# Recognition of MazF by a helical minibinder

The target was MazF from the Bacteroidota/Chlorobiota group, a member of a family of RNA-cleaving bacterial toxins.

Target sequence: MKKGKIVLVPFPFTDLKGSKIRPAIILVNKESDIILAFISTQLNWTEKSDILLEPSSINGLKKTSVLRLSKIVTLHKNLILGEIGELDAKLRKTLNDNLMYLFKLK

Starting binder, 75 residues: NEDDYVEQAEMVFYLLAPKGDRMSPAQLRMVVRVLKMVVRKAGKKGVKRLKEFIKDPKASKKLRKDLKKVLKEVQ

Computed backbone of the complex, before any changes:
């Protein structure tokens, strides 16, 4: 699983009765863990680092969504249900720019 | 609410349709279990949507069999 892939994950993981299935983007692939940022269909995006995602055959999303780069989690790879797509190529620079902004690296 | 869970069931189905036949048995069992849980939370709307998934031409014969089993368990 590579940076920029979009996956489905359950969250929270401790109680499936209370969990939701969420799309998320892979930021970092580690040996047994993956660092992810969540994608939401709640369109009240108020953070500057957020990225608007329109549905496409490439990204596998069915509704206009927001990539919330500040909503980062580390998960064991076994919790990933599967890949549904990948970030559109035109947004790869924006992804990197917004991560640098979020972490105050530029 | 029930509409959110219908959307979640759709996401899981659209994962299963193209990739379910290539999943390991353990992964497939986990994803099908998640589908069952989400359909239960979606109530009657979830059952209706599951019946549509079973008829969806994108569902392989093998997947359709798994979906019918889920349908029996949630009714």
């Amino acid at each position: 699983m590579k940076k920029g892939k979009i996956v489905l994950v359950p969250f929270p993981f401790t109680d499936l009765k209370g969990s939701k299935i969420r799309p998320a983007i892979i930021l970092v692939n580690k040996e047994s863990d993956i660092i992810l940022a969540f994608i939401s269909t709640q369109l009240n995006w108020t953070e500057k680092s957020d990225i608007l995602l329109e549905p496409s055959s490439i990204n596998g999303l069915k509704k206009t969504s927001v990539l919330r780069l500040s909503k980062i989690v580390t998960l064991h790879k076994n919790l990933i249900l599967g890949e549904i797509g990948e970030l559109d190529a035109k947004l790869r620079k924006t992804l990197n720019d917004n991560l640098m902004y979020l972490f105050k690296l530029k | 609410n029930e509409d959110d869970y219908v959307e979640q069931a759709e996401m899981v189905f659209y994962l299963l349709a193209p990739k379910g036949d290539r999943m390991s048995p353990a992964q497939l069992r986990m994803v099908v279990r998640v589908l069952k849980m989400v359909v239960r939370k979606a109530g009657k709307k979830g059952v209706k949507r599951l019946k549509e998934f079973i008829k969806d031409p994108k569902a392989s014969k093998k997947l359709r069999k798994d979906l019918k089993k889920v349908l029996k368990e949630v009714q």

The site on the target combined hydrophobic side chains (Leu8, Ile21, Leu81 and Ile84) with a set of lysines (Lys17, Lys20, Lys62 and Lys63). The binder met it with two helices. The first lay against target Leu8 and Ile21 and reached Lys62 and Lys63, while the second ran from target Leu81 to the loop bearing Leu16 and Lys17.

None of these binders was made or assayed; all structures and binding effects were predicted. Each trial was built on, and compared with, the best design so far, called the incumbent.

## The first helix and the target's strands

Trial 1 put tyrosine in place of binder Met11, which rested against target Leu8 and Ile21. The mutation was expected to leave binding about as it was, and it was not kept. The tyrosine retained target Leu8, gave up Ile21, reached Leu61, Lys62 and Ile84, and hydrogen-bonded to the Lys62 backbone. These gains and losses may have offset each other.

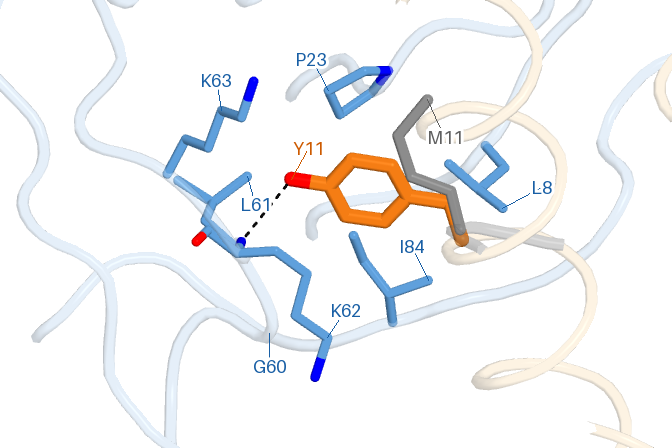
Tyrosine (orange) in place of binder Met11 (gray), with target residues in blue, including Leu8, Leu61, Lys62 and Ile84. These views use one predicted model apiece and draw its polar contacts as dashes; the discussion ignores those that don't recur across predictions.

Trial 2 put arginine in place of Asp4, which grazed target Lys20, and phenylalanine in place of Gln8, which lay against target Lys20 and Ile21 and hydrogen-bonded to the Ile21 backbone. With this pair, the binder ended up with far worse predicted binding. No reliable bound arrangement emerged. Phenylalanine cannot supply the amide's hydrogen bond, and arginine brought positive charge near a lysine, so either could have been responsible.

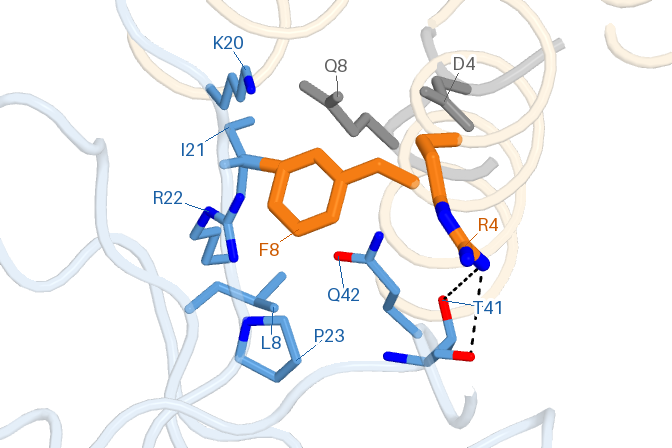
Phenylalanine in place of Gln8 and arginine in place of Asp4, with target residues including Lys20, Ile21 and Arg22.

Trial 3 combined leucine in place of Met11, lysine in place of Arg22 and leucine in place of Val38. Met11 touched target Leu8 and Ile21, Arg22 sat in a loop without a steady partner, and Val38 on the second helix brushed target Ile21. The computed verdict was strongly destabilizing for binding. The binder could not be placed with confidence, leaving no contacts by which to apportion blame.

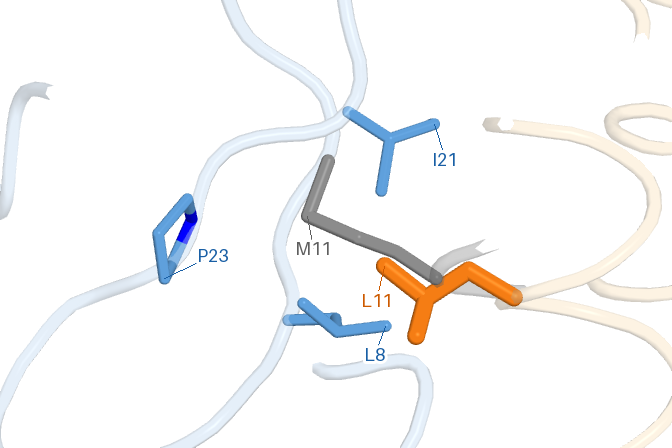
Leucine in place of Met11, beside target Leu8, Ile21 and Pro23.

## Around target Leu81 and Ile21

Trial 4 put glutamate in place of Pro18, a first-helix residue with no lasting target contact, and asparagine in place of Val31, which leaned on target Leu81 from the second helix. The pair was expected to improve binding greatly, and the variant became the incumbent.

Asn31 stayed against target Leu81 and added a hydrogen bond to its backbone, while Glu18 found no steady partner. Binder Tyr14 eased away from target Lys62, and binder Leu15 from target Ile84. The amide may have satisfied an exposed backbone group, and removing proline may have steadied the helix, but the trial did not separate these effects.

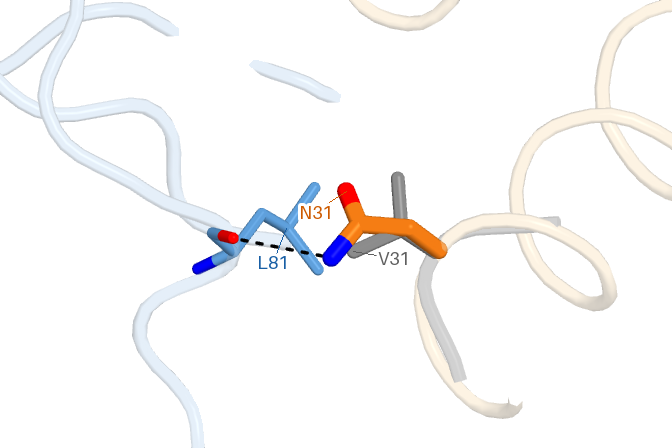
Asparagine in place of Val31, beside target Leu81.

Trial 5 put phenylalanine in place of Val12, which sat against target Ile21, and glycine in place of Met23, a loop residue that skimmed target Leu81. As for these mutations, the modelled binder ended up binding far worse, with no dependable placement. The ring may have been too bulky for the valine's space, or glycine may have loosened the connection between the helices.

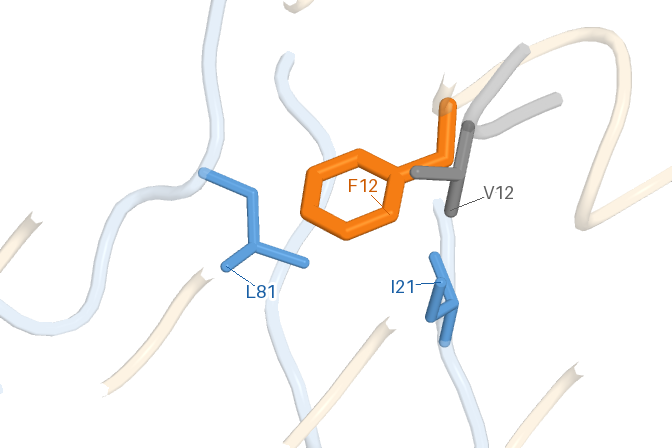
Phenylalanine in place of Val12, with target Ile21 and Leu81.

Trial 6 put methionine in place of Val38, which only just reached target Ile21. The change was predicted to be destabilizing for binding. Methionine made fuller contact with Ile21, but binder Glu7 lost its packing against target Lys63. A larger side chain here may have nudged the binder out of position, which would also fit the leucine in trial 3.

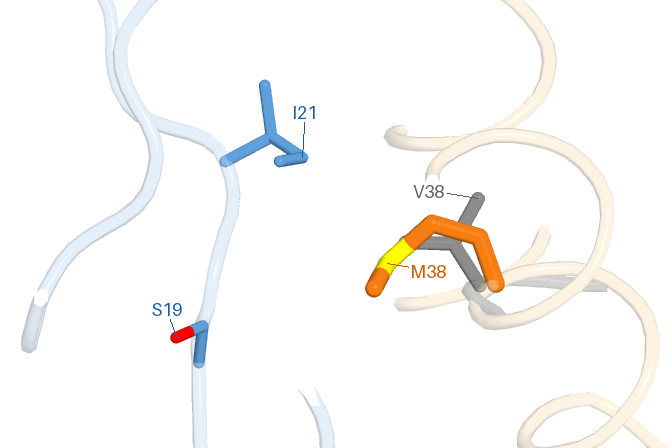
Methionine in place of Val38, near target Ser19 and Ile21.

## The target's loops

Trial 7 put glutamine in place of Tyr14, by then only lightly touching target Lys62. This mutation was expected to weaken binding. Glutamine held no steady contact, suggesting that even a loosely placed aromatic ring offered a useful surface to the lysine's long side chain.

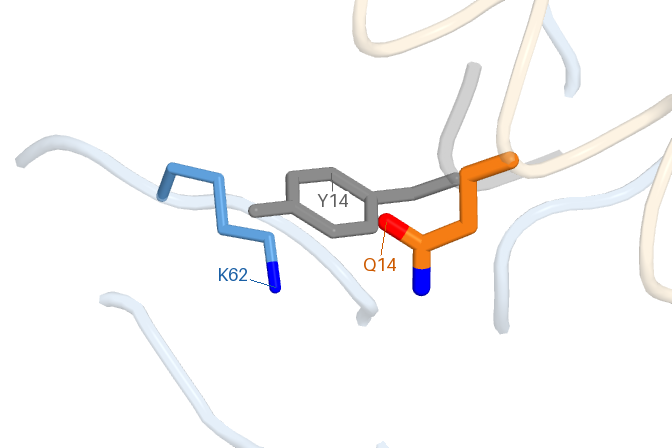
Glutamine in place of Tyr14, near target Lys62.

Trial 8 introduced serine in place of Glu7, isoleucine in place of Asn31 and serine in place of Lys41. Glu7 formed a salt bridge with target Lys63, and Asn31 bonded to the backbone of target Leu81. Lys41 lay along target Lys17 and hydrogen-bonded to the backbones of Lys17 and Ser19. With all three replaced, the binder ended up far worse in predicted binding.

Those polar links all vanished and the binder shifted. It gained contacts, including a salt bridge from its Asp4 to target Lys63, but lost some packing on target Leu8, Lys20 and Ile21. The original residues had probably helped to hold it in register, although their separate shares were unresolved.

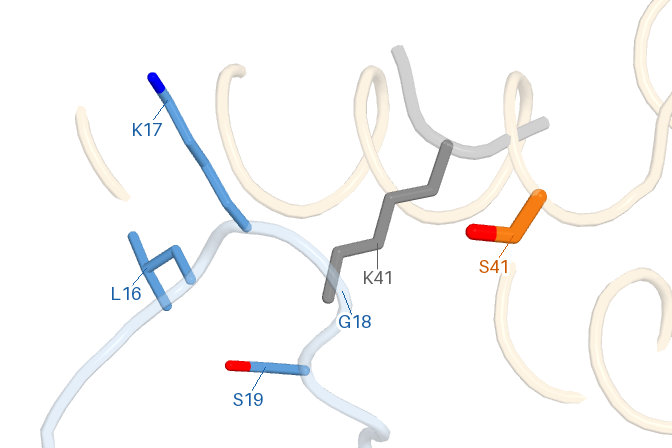
Serine in place of Lys41, by target Leu16, Lys17, Gly18 and Ser19.

Trial 9 put valine in place of Asn31, the partner of target Leu81, and glycine in place of Lys58, a loop residue without a regular contact. The computed verdict was destabilizing for binding. Valine still touched Leu81 but made no hydrogen bond, and binder Tyr14 settled back onto target Lys62. The missing bond was a plausible cause, though the glycine could have contributed.

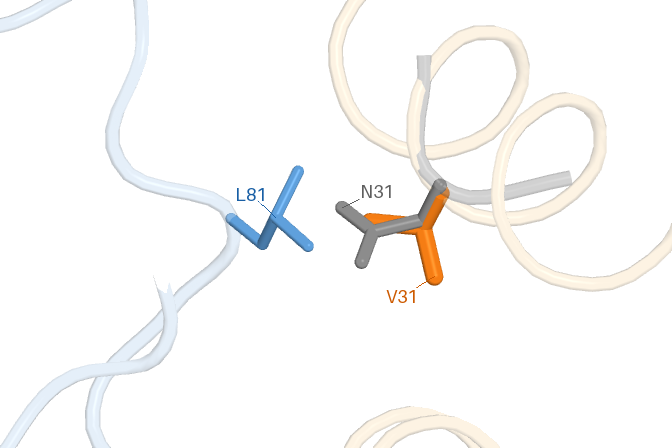
Valine in place of Asn31, beside target Leu81.

Trial 10 put lysine in place of Met30, another second-helix residue resting on target Leu81. The mutation was expected to improve binding, and it was carried forward. Lys30 exchanged that packing for a hydrogen bond to the backbone of target Asn78.

Elsewhere, salt bridges formed from binder Asp4 to target Lys20 and from binder Glu18 to target Lys62. Binder Tyr14 also closed on Lys62, while binder Met37 drew back from target Leu16. The benefit may therefore have come from an adjustment across the whole interface.

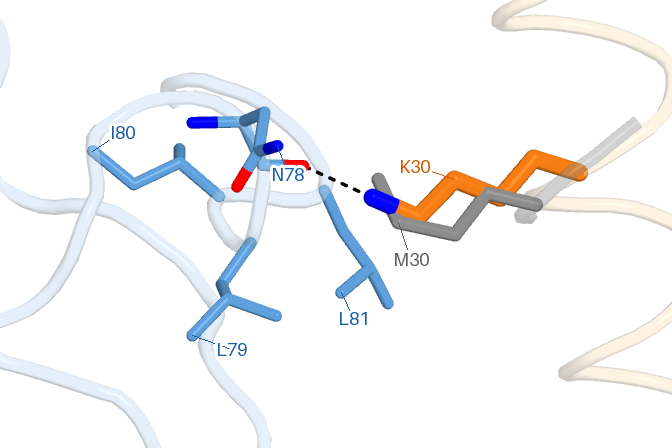
Lysine in place of Met30, with target Asn78, Leu79, Ile80 and Leu81.

Trial 11 put isoleucine in place of Lys41, which in the new incumbent merely brushed target Gly18 and Ser19. As for this change, the binder ended up with much weaker predicted binding. Isoleucine found no steady partner, although binder Met37 regained target Leu16. The contacts did not explain so large a loss; perhaps a flexible, charged side chain suited the loop's exposed backbone better than isoleucine or the earlier serine.

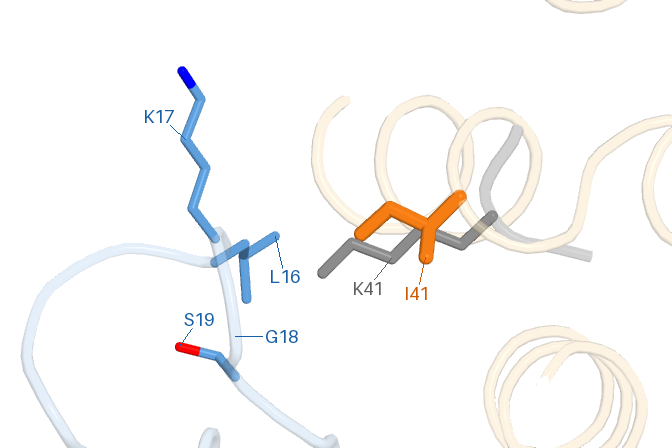
Isoleucine in place of Lys41, by target Leu16, Lys17, Gly18 and Ser19.

## The patch at target Leu8

Trial 12 put leucine in place of Met11, which now lay against target Leu8 and Pro23. The predicted effect was neutral for binding, and the incumbent stood. Leucine kept only the Leu8 contact. Together with the tyrosine result, this suggested that various largely hydrophobic side chains could serve here.

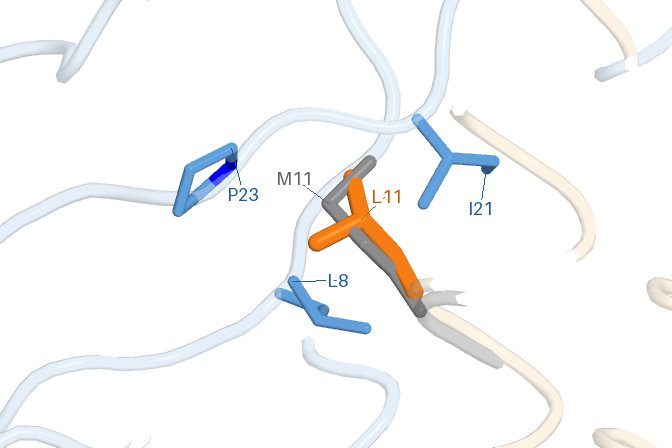
Leucine in place of Met11, with target Leu8, Ile21 and Pro23.

Trial 13 combined leucine in place of Met11 with lysine in place of Arg22 and isoleucine in place of Met23. Met11 touched target Leu8 and Pro23, Arg22 had no steady partner, and Met23 grazed target Leu81. The set was expected to improve binding, and all three mutations entered the incumbent.

Leu11 rested on target Leu8, the two loop residues gained no contacts, and binder Gln27 came to lie against target Leu81. Since leucine alone had been neutral, the loop changes may have helped to seat the second helix. The result also cast suspicion on binder Leu38 in trial 3, though that trial had a different incumbent.

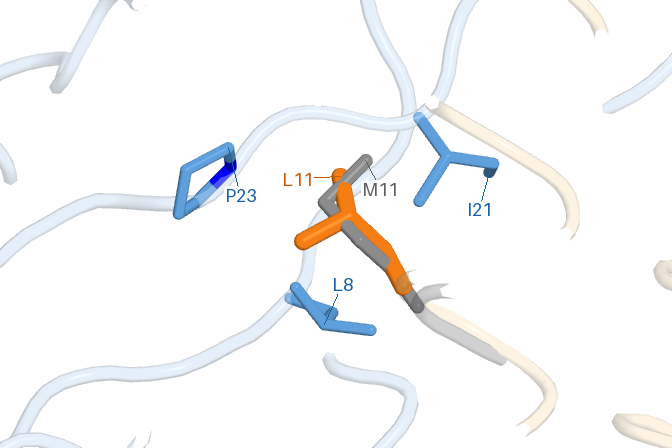
Leucine in place of Met11, near target Leu8, Ile21 and Pro23.

## The second helix along target Leu81

Trial 14 put alanine in place of Glu18, valine in place of Asn31 and alanine in place of Arg33. Glu18 paired with target Lys62, Asn31 bonded to target Leu81, and Arg33 had no consistent contact. The computed verdict was strongly destabilizing for binding.

The salt bridge and the asparagine's hydrogen bond disappeared, and binder Lys19 left target Ile84. Binder Gln27 traded its packing for hydrogen bonds to the backbones of target Ile80 and Leu81, apparently too little to offset the combined losses.

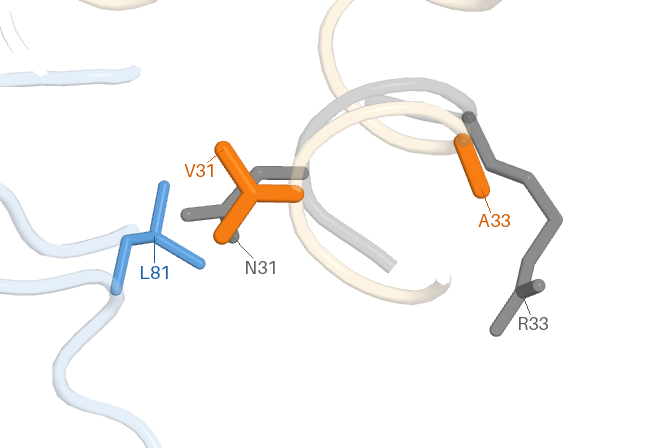
Valine in place of Asn31 and alanine in place of Arg33, with target Leu81.

Trial 15 put lysine in place of Pro25, which had no steady target contact, and threonine in place of Asn31, on target Leu81. The pair was expected to weaken binding greatly. Lys25 found no partner and threonine scarcely reached Leu81, while binder Gln27 again bonded to the target backbone. Threonine, though polar, was probably too short to replace the amide, but the loss of proline may also have mattered.

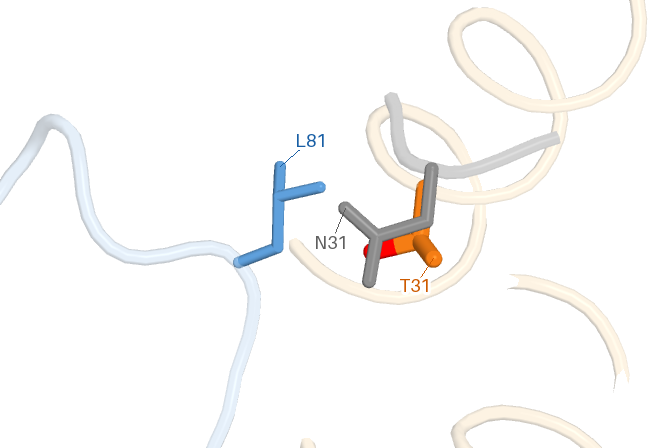
Threonine in place of Asn31, beside target Leu81.

Trial 16 put isoleucine in place of Asn31, which both touched and hydrogen-bonded to target Leu81. With this mutation alone, the modelled binder ended up binding worse. Isoleucine preserved the packing without the bond, and binder Gln27 switched from packing to backbone bonds as in trial 14. This isolated the advantage of asparagine, most likely its hydrogen bond.

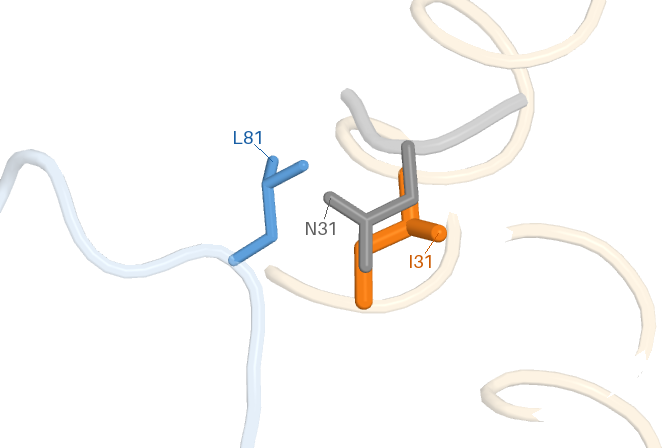
Isoleucine in place of Asn31, beside target Leu81.

Trial 17 put asparagine in place of Gln27, valine in place of Asn31 and arginine in place of Met37. Gln27 and Asn31 engaged target Leu81, and Met37 lightly touched target Leu16 and Lys17. The combination was predicted to be severely destabilizing for binding, and no trustworthy complex emerged. A poorer hold on Leu81 and repulsion between arginine and target Lys17 were both possible causes.

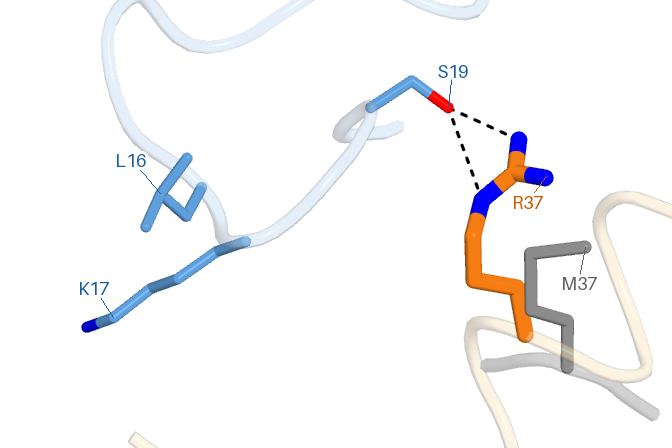
Arginine in place of Met37, near target Leu16, Lys17 and Ser19.

## The interface as a whole

The best design was that of trial 13, with a confidently modelled interface and far better predicted binding than the start. It carried the new residues Leu11, Glu18, Lys22, Ile23, Lys30 and Asn31.

Final binder: NEDDYVEQAELVFYLLAEKGDKISPAQLRKNVRVLKMVVRKAGKKGVKRLKEFIKDPKASKKLRKDLKKVLKEVQ

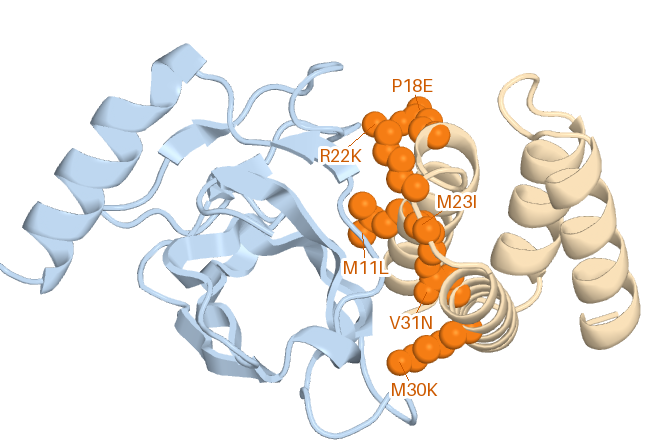
The final complex, with the target pale blue, the binder pale orange and side chains that differ from the start as orange spheres.

The predictions favored a hydrophobic center in which binder Leu11, Val12, Leu15 and Val34 covered target Leu8, Ile21, Leu81 and Ile84. Position 11 accepted methionine, leucine or tyrosine, while positions 15 and 34 were never varied. Beside this center, the amides of binder Gln8 and Asn31 bonded to the backbones of target Ile21 and Leu81, with the evidence firmest for Asn31.

At the rim, the favored design set the acids Asp4, Glu7 and Glu18 against target Lys20, Lys63 and Lys62, respectively. Single mutations also supported binder Tyr14, Lys30 and Lys41, although neither lysine held a steady contact in the final model.

The predictions argued against branched side chains at binder position 31, isoleucine at 41, glutamine at 14 and enlargement of Val38. Phenylalanine at 8 or 12 and arginine at 4 or 37 were also suspect, but appeared only alongside other mutations. Overall, the models favored moderately sized hydrophobic residues at the center, surrounded by polar side chains long enough to reach the target's backbone and lysines.